Designing a nanobody against a CARD domain-containing protein

How can a binder hold a surface where greasy side chains sit among acids, amides and exposed backbone? It has to cover the nonpolar groups while offering partners to the polar ones it cuts off from water. That is the problem posed by this site, a patch of helices and loops on a CARD domain-containing protein from the fish group Percomorphaceae.

The target sequence is: ESLLSSVRTQFVKDVSEPVLNQLLDKILQQVVINQEEMVSARGKTRADRARVVIDMVRRKGTEASSVLIDGLCQLDPHLSRTLNLMCSRDVAQ

The starting binder is a nanobody (VHH) of 115 residues: QLQLVESGGGLVQAGGSMRLSCAASRNIRDDLMGWHRQAPGKQRELVAKILGSYTNYADSVKGRFTISRDNTKNTVYLQMNSLKVEDTAVYYCAAQSSSDGQEYWGQGTQVTVSS

Co-folded model of the target and the binder:
């Protein structure tokens, strides 16, 4: 149904803890989530945190999803390519 | 399954404008749509993408190109203004399907910008 739903399983499996924590910081900074949501997510193990993050962002709509997608493109270009996310490759070149 | 067909490419003088169209075989409202280009001897690069109302552009085209879509026609557009010789490339429409997560590509359309 949504783009993030289609990549959920692979995202949860492959996202690293450092990348996930940086994604949380980014989506908090961009006001996609609030402080309570941030604290709740950080209290979980890596896999559960990834599930909470992707599901929470997905439910907030396409603009929120785009913030997560662009953040992942910046922080983990390899995973982003595996998930078929359209990342600007000129950031690294 | 999603089929994408580009149209609108051709020869244009530097400083000119051109609009590319990408017709999709089904509704693309929830899909991540994008335009990529590949110049001879170079890697394919993202030009613009659109998801919902969110758009994003490569720095090299920002301010000159505009991606848009018409969901009633299942079509994505790339309006290219102030064209430069370095914009010469094969332009591809691409989609990541929200239903299956798979990447779909059109056949490409040649854009040639002459000085």
């Amino acid at each position: 149904e949504s783009l993030l739903s289609s990549v959920r399983t692979q995202f949860v499996k492959d996202v690293s803890e450092p990348v996930l924590n940086q994604l949380l910081d980014k989506i908090l900074q961009q006001v996609v989530i609030n402080q309570e949501e941030m604290v709740s997510a950080r209290g979980k193990t890596r896999a559960d945190r990834a599930r909470v993050v992707i599901d929470m962002v997905r439910r907030k709509g396409t603009e929120a999803s785009s913030v997560l997608i662009d953040g992942l493109c910046q922080l983990d270009p390899h995973l982003s390519r595996t998930l078929n996310l359209m990342c600007s490759r000129d950031v690294a070149q | 399954q999603l089929q994408l067909v580009e149209s609108g490419g051709g020869l244009v003088q530097a400083g000119g404008s051109m609009r590319l169209s990408c017709a999709a075989s089904r509704n693309i409202r929830d899909d991540l749509m994008g335009w990529h280009r590949q110049a001879p001897g170079k890697q394919r690069e993202l030009v613009a993408k659109i998801l919902g109302s969110y758009t994003n552009y490569a720095d090299s085209v920002k301010g000159r190109f505009t991606i848009s879509r018409d969901n009633t026609k299942n079509t994505v557009y790339l309006q290219m203004n102030s064209l430069k010789v370095e914009d010469t490339a094969v332009y591809y429409c691409a989609a990541q399907s929200s239903s299956d997560g798979q990447e779909y590509w059109g056949q490409g359309t040649q854009v040639t910008v002459s000085s």

All structures and effects on binding described here are computed, not measured in a laboratory. Numbering runs sequentially along each chain and follows no antibody scheme, and every substitution is in the binder.

At the start, target M86 is surrounded by binder L32 in CDR1, K49 in CDR2, and H36 and L46 in the framework. Binder K49 and Y54 make polar contacts with target D70, while CDR3 lies along target N84 and the target's N-terminus. Each new design is made from the best so far, called the working design, and compared with it.

What happens with S97->V, which puts a branched, nonpolar side chain into CDR3?

Result: Computed binding goes down. S97 only grazes target L3 and S6, and the valine design cannot be placed reliably on the target, so the contacts do not explain the loss. S97 stays.

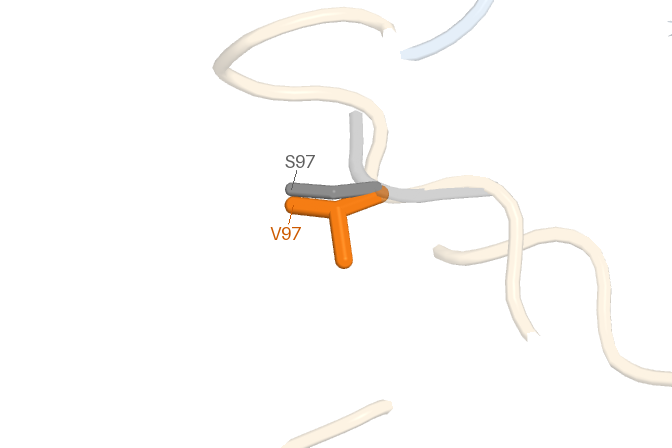
S97->V is shown with the old side chain gray and the new one orange, and no target residue (blue in these close-ups) is near enough to be drawn. In every panel, a dashed line is a polar contact in that particular model; some don't hold up in repeat predictions, and the text doesn't count them.

How does the complex respond to a positive charge in CDR3, through S99->K?

Result: Predicted affinity is about the same. S99 brushes target E1, and lysine finds no lasting partner, which suggests that this position contributes little. The substitution is not kept.

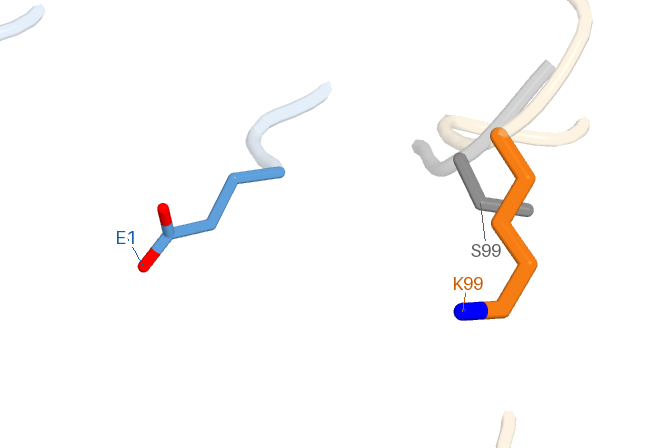
S99->K is shown with target E1.

What comes of pairing Y54->L in CDR2 with G101->N in CDR3?

Result: The pair is computed to be unfavorable and is dropped. Y54 rests against target S66 and D70 and hydrogen bonds to D70, while the G101 backbone bonds to target N84. The new pose is uncertain. Leucine lacks tyrosine's hydroxyl and asparagine restricts the backbone more than glycine, so either could be responsible.

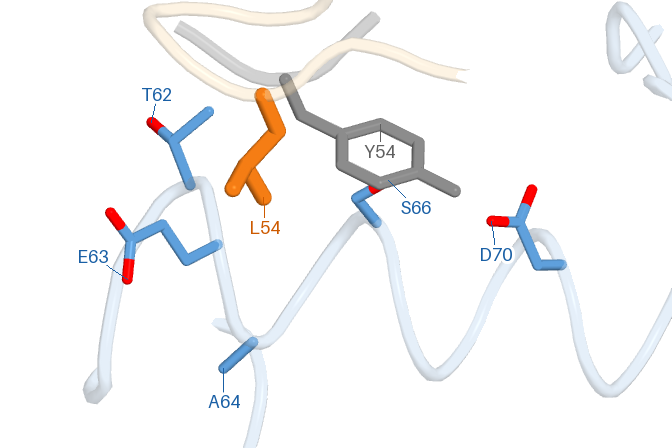
Y54->L is shown with target T62, E63, S66 and D70.

And if L32->P in CDR1 comes together with G101->A in CDR3?

Result: Predicted affinity is lower, and the starting design stays. L32 lies against target L3, L85 and M86, and G101 bonds to target N84, but no dependable pose emerges with their replacements. Both substitutions limit backbone freedom, and their effects cannot be separated here.

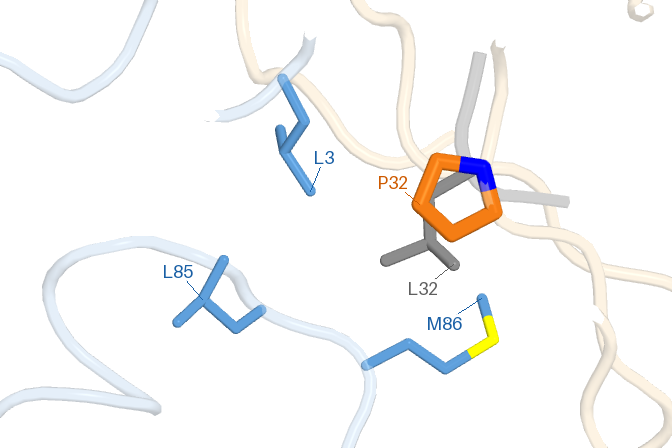
L32->P is shown with target L3, L85 and M86.

What does S98->L do in CDR3?

Result: It is predicted to destabilize the complex and is set aside. S98 hydrogen bonds to the backbone of target E1 and touches target S2. Leucine has no hydroxyl to offer, but without a reliable pose the cause remains open.

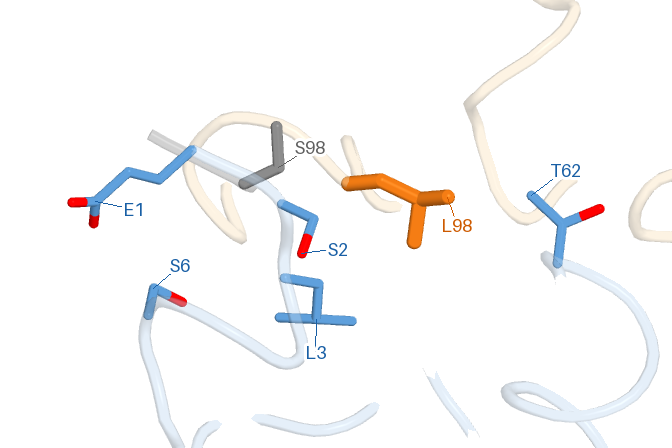
S98->L is shown with target E1, S2, L3 and S6.

What if CDR3 takes both Q96->R and S98->A?

Result: Computed binding goes up sharply, and this becomes the working design. Q96 touches target L3 and N84 and hydrogen bonds to the backbone of target L83. Arginine keeps the L83 and N84 contacts and adds a hydrogen bond to target S6. A98 gives up serine's contacts with target E1 and S2 and bonds to S6 through its backbone, while binder L32 loses contact with target L3. Arginine's reach and multiple donors plausibly let it bridge two parts of the target, though the gain belongs to the pair.

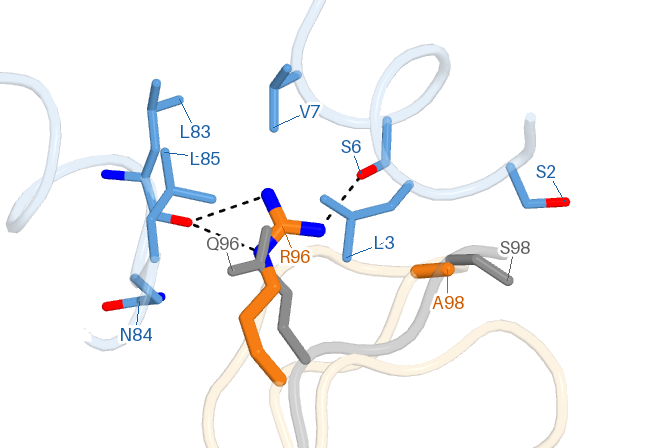
Q96->R and S98->A are shown with target L3, S6, L83 and N84.

How does L32->P fare alone in this working design?

Result: Predicted affinity is far lower, so L32 stays. This CDR1 leucine covers target L85 and M86, and the proline design has no well-defined pose. Proline probably removes nonpolar contact, distorts the backbone, or both.

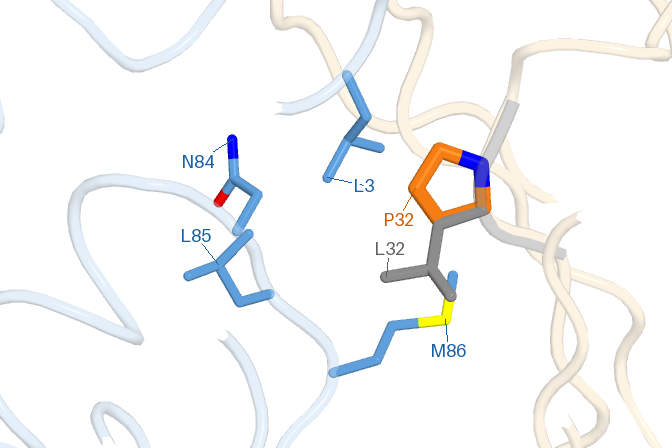
L32->P is laid onto the earlier design's pose beside target L3, N84, L85 and M86.

What is the effect of A98->Q, a longer, polar side chain in CDR3?

Result: The substitution is computed to be unfavorable, and alanine remains. The backbone bond from A98 to target S6 disappears. Glutamine instead touches target S2 and bonds to its backbone, and binder L32 regains target L3. The loop seems to settle differently, with new contacts that do not repay the change.

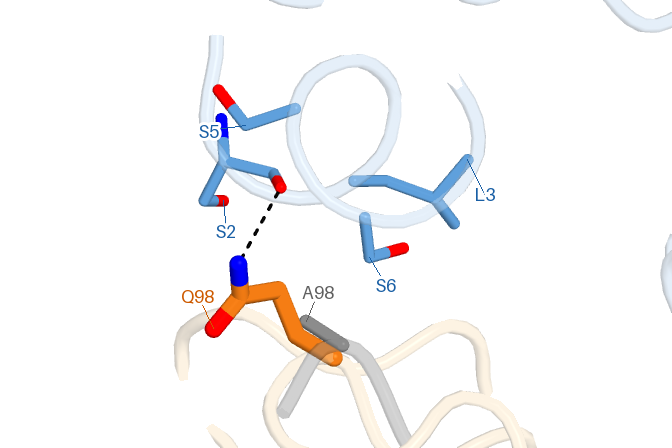
A98->Q is shown with target S2, L3, S5 and S6.

What happens when G34->Y adds an aromatic ring to CDR1?

Result: Computed binding goes down steeply, and glycine is retained. G34 only just reaches target M86, and the tyrosine design cannot be positioned with confidence. A ring here likely crowds the space that the methionine occupies.

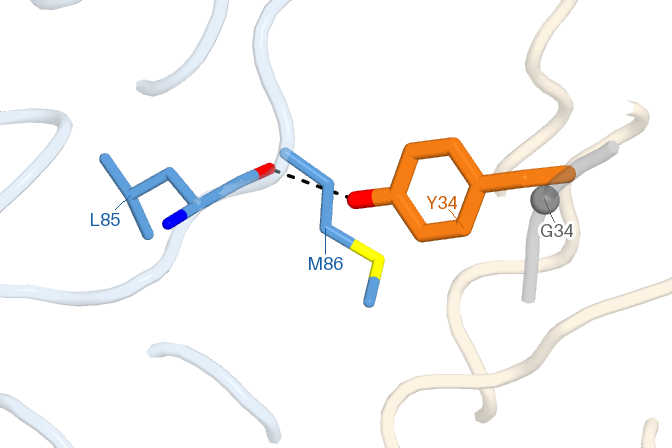
G34->Y is shown with target L85 and M86.

What about a tyrosine in CDR3, through R96->Y?

Result: This is predicted to destabilize the complex greatly, so R96 stays. Arginine bonds to target S6 and the L83 backbone while leaning on N84, and no trustworthy pose is found for tyrosine. A rigid ring with one hydroxyl probably cannot reproduce that bridge.

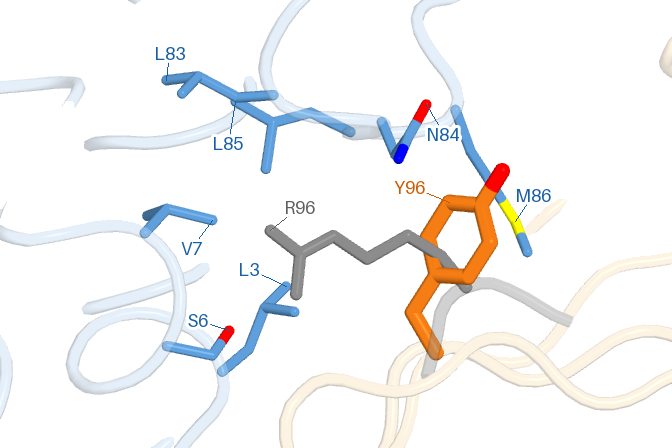
R96->Y is shown with target L3, S6, L83 and N84.

How do K49->Q and Y54->N act together in CDR2?

Result: The pair is computed to be highly unfavorable and is discarded. K49 forms a salt bridge with target D70, lies against target M86 and bonds to its backbone. Y54 contacts target S66 and D70. The new arrangement is unresolved, and the loss of the charge, the ring or both could account for the drop.

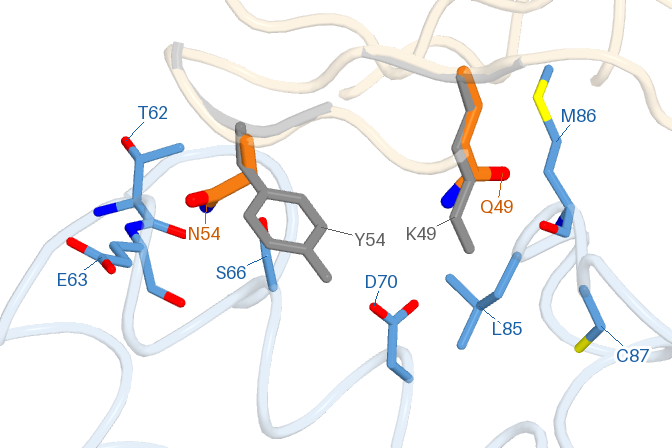
K49->Q and Y54->N are laid onto the earlier design's pose near target S66, D70 and M86.

What does the branched side chain of A98->I do in CDR3?

Result: Computed binding is essentially unchanged, and A98 is kept. Isoleucine trades the backbone bond to target S6 for packing against target E1 and L3. The exchange appears even, so size alone does not decide what suits this position.

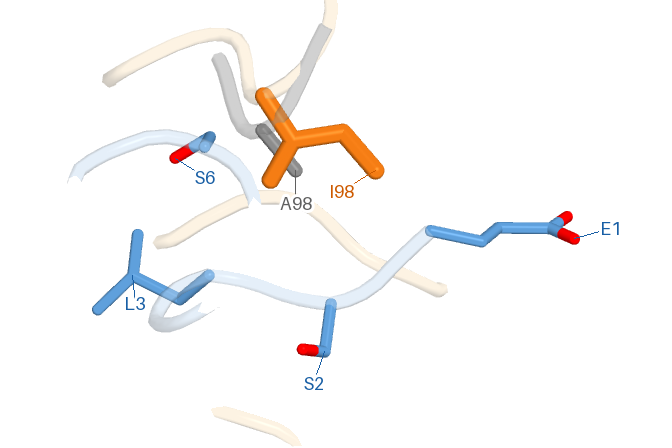
A98->I is shown with target E1, S2, L3 and S6.

What follows from A94->W at the base of CDR3?

Result: Predicted affinity is much lower, and alanine stays. A94 makes only glancing contact with target M86, and the tryptophan design has no convincing pose. As with G34, a small residue may be what leaves room for the methionine.

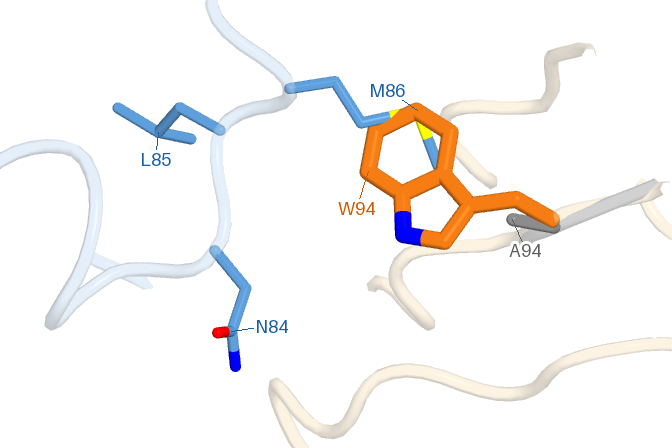
A94->W is laid onto the earlier design's pose beside target N84, L85 and M86.

What if L32->V in CDR1 is combined with L51->E in CDR2?

Result: Together they are predicted to destabilize the complex severely, and both leucines remain. L32 touches target L85 and M86, and L51 touches target L3 and T62. Where the replacements sit is uncertain. Valine shortens one nonpolar contact and glutamate brings charge to another, and either might be costly.

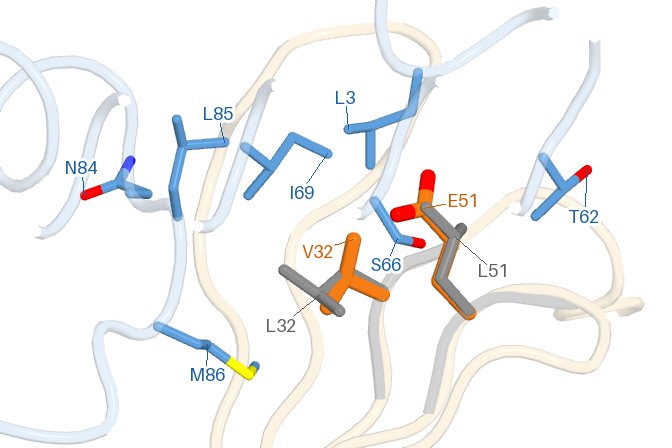
L32->V and L51->E are laid onto the earlier design's pose near target L3, T62, L85 and M86.

How does E103->M, which swaps an acid for a nonpolar chain in CDR3, turn out?

Result: It is predicted to stabilize the complex and joins the working design. Glutamate touches only target N84, whereas methionine reaches both N84 and M86. Binder L32 also regains target L3. A flexible, uncharged chain probably makes a better wall for the nonpolar pocket around target M86.

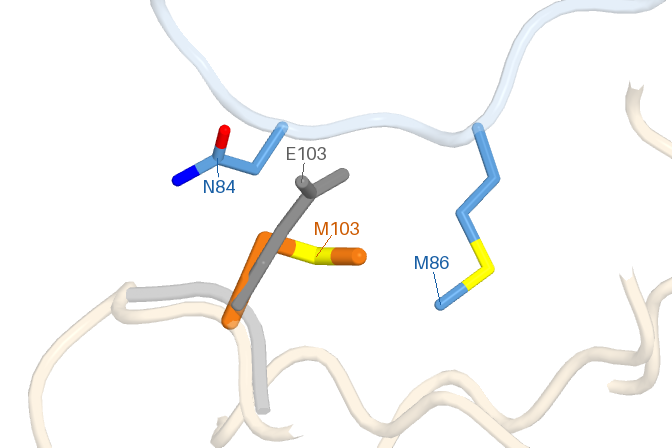
E103->M is shown with target N84 and M86.

What do the neighboring CDR3 substitutions A95->L and R96->F produce?

Result: Computed binding goes down by a wide margin, and neither is kept. L95, like alanine, scarcely meets target M86. F96 lies against target L3, V7 and N84 but lacks arginine's bonds to target S6 and L83. Binder A98 gains contact with target L3, while binder L51 loses it and binder D30 loses its hold on target E1. The missing hydrogen bonds are a likely cause, consistent with R96->Y, although L95 may contribute.

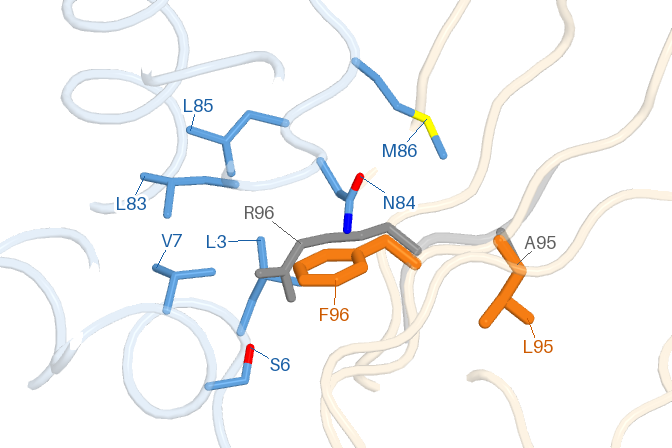
A95->L and R96->F are shown with target L3, S6, V7, N84 and M86.

What happens with N56->T in CDR2 plus S99->D in CDR3?

Result: Predicted affinity hardly moves, and the working design stands. N56 hydrogen bonds to target D70, which threonine only skims, and D99 loses serine's faint contact with target E1. The N56 bond may be dispensable, perhaps because binder K49 also engages D70.

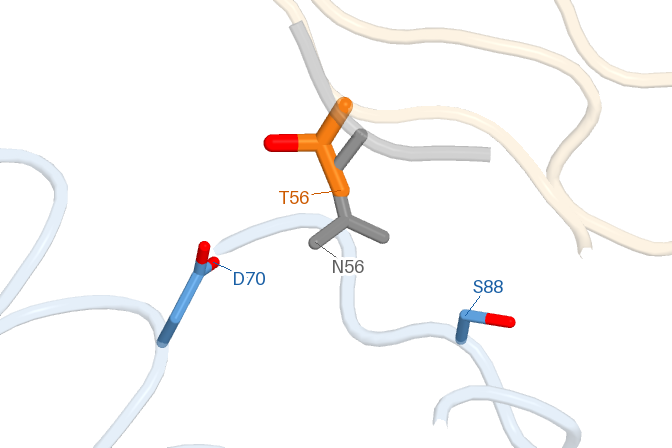
N56->T is shown with target D70 and S88.

How does CDR3 respond to R96->Y together with G101->P?

Result: The combination is computed to be very unfavorable and is not adopted. R96 contacts target L3, S6, L83 and N84, and the G101 backbone bonds to N84. No clear pose is obtained after the change. Tyrosine is already costly alone, so proline's share is unknown.

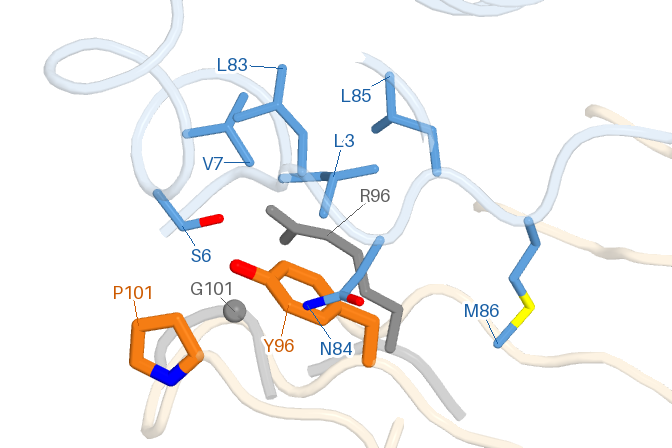
R96->Y and G101->P are shown with target L3, S6, L83 and N84.

With M103 now in place, what does L32->P do in CDR1?

Result: Predicted affinity is again far lower, and leucine stays. L32 now touches target L3, L85 and M86, while the proline design cannot be placed reliably. The added packing from M103 apparently does not make up for losing this leucine.

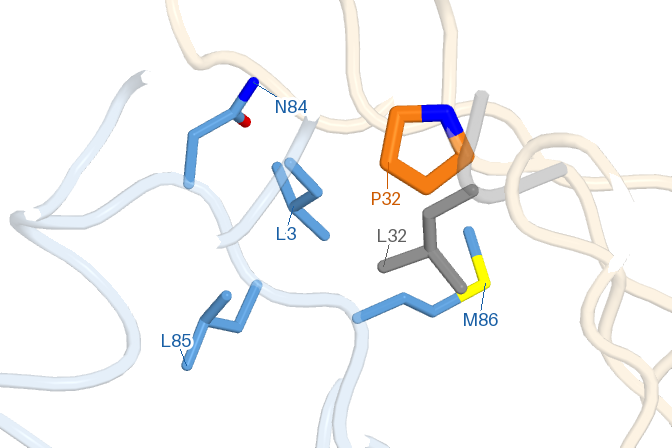
L32->P is shown with target L3, N84, L85 and M86.

The best design overall carries Q96->R, S98->A and E103->M. Its predicted affinity is far higher than that of the start, and its interface is modelled with confidence.

Its sequence is: QLQLVESGGGLVQAGGSMRLSCAASRNIRDDLMGWHRQAPGKQRELVAKILGSYTNYADSVKGRFTISRDNTKNTVYLQMNSLKVEDTAVYYCAARSASDGQMYWGQGTQVTVSS

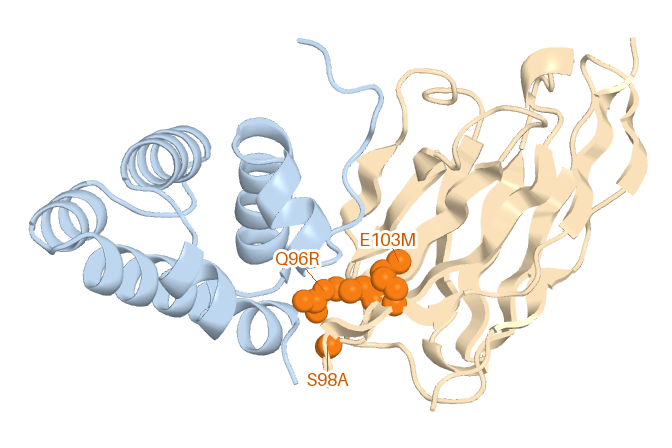
The whole final complex is shown with the target pale blue, the binder pale orange and the side chains that differ from the start as orange spheres.

What, then, does this target want from a binder? The predictions favor a largely nonpolar pocket around target M86, built from binder L32, H36, L46, K49 and M103, with small residues at 34 and 94 that appear to leave it room. They favor long hydrogen bond donors beside that pocket: K49 links target D70 to the backbone of target L85 and M86, and R96 links target S6 to the backbone of target L83. Binder L51 against target L3, Y54 against target E63 and S66, and G101 at target N84 also carry contacts, though none is tested alone.

The predictions are more tolerant at binder positions 56 and 99, and at 98 they accept alanine or isoleucine while disfavoring glutamine and, in the starting design, leucine. They argue against valine at 97 and, much more strongly, against proline at 32, bulky rings at 34 or 94, and an aromatic residue in place of R96.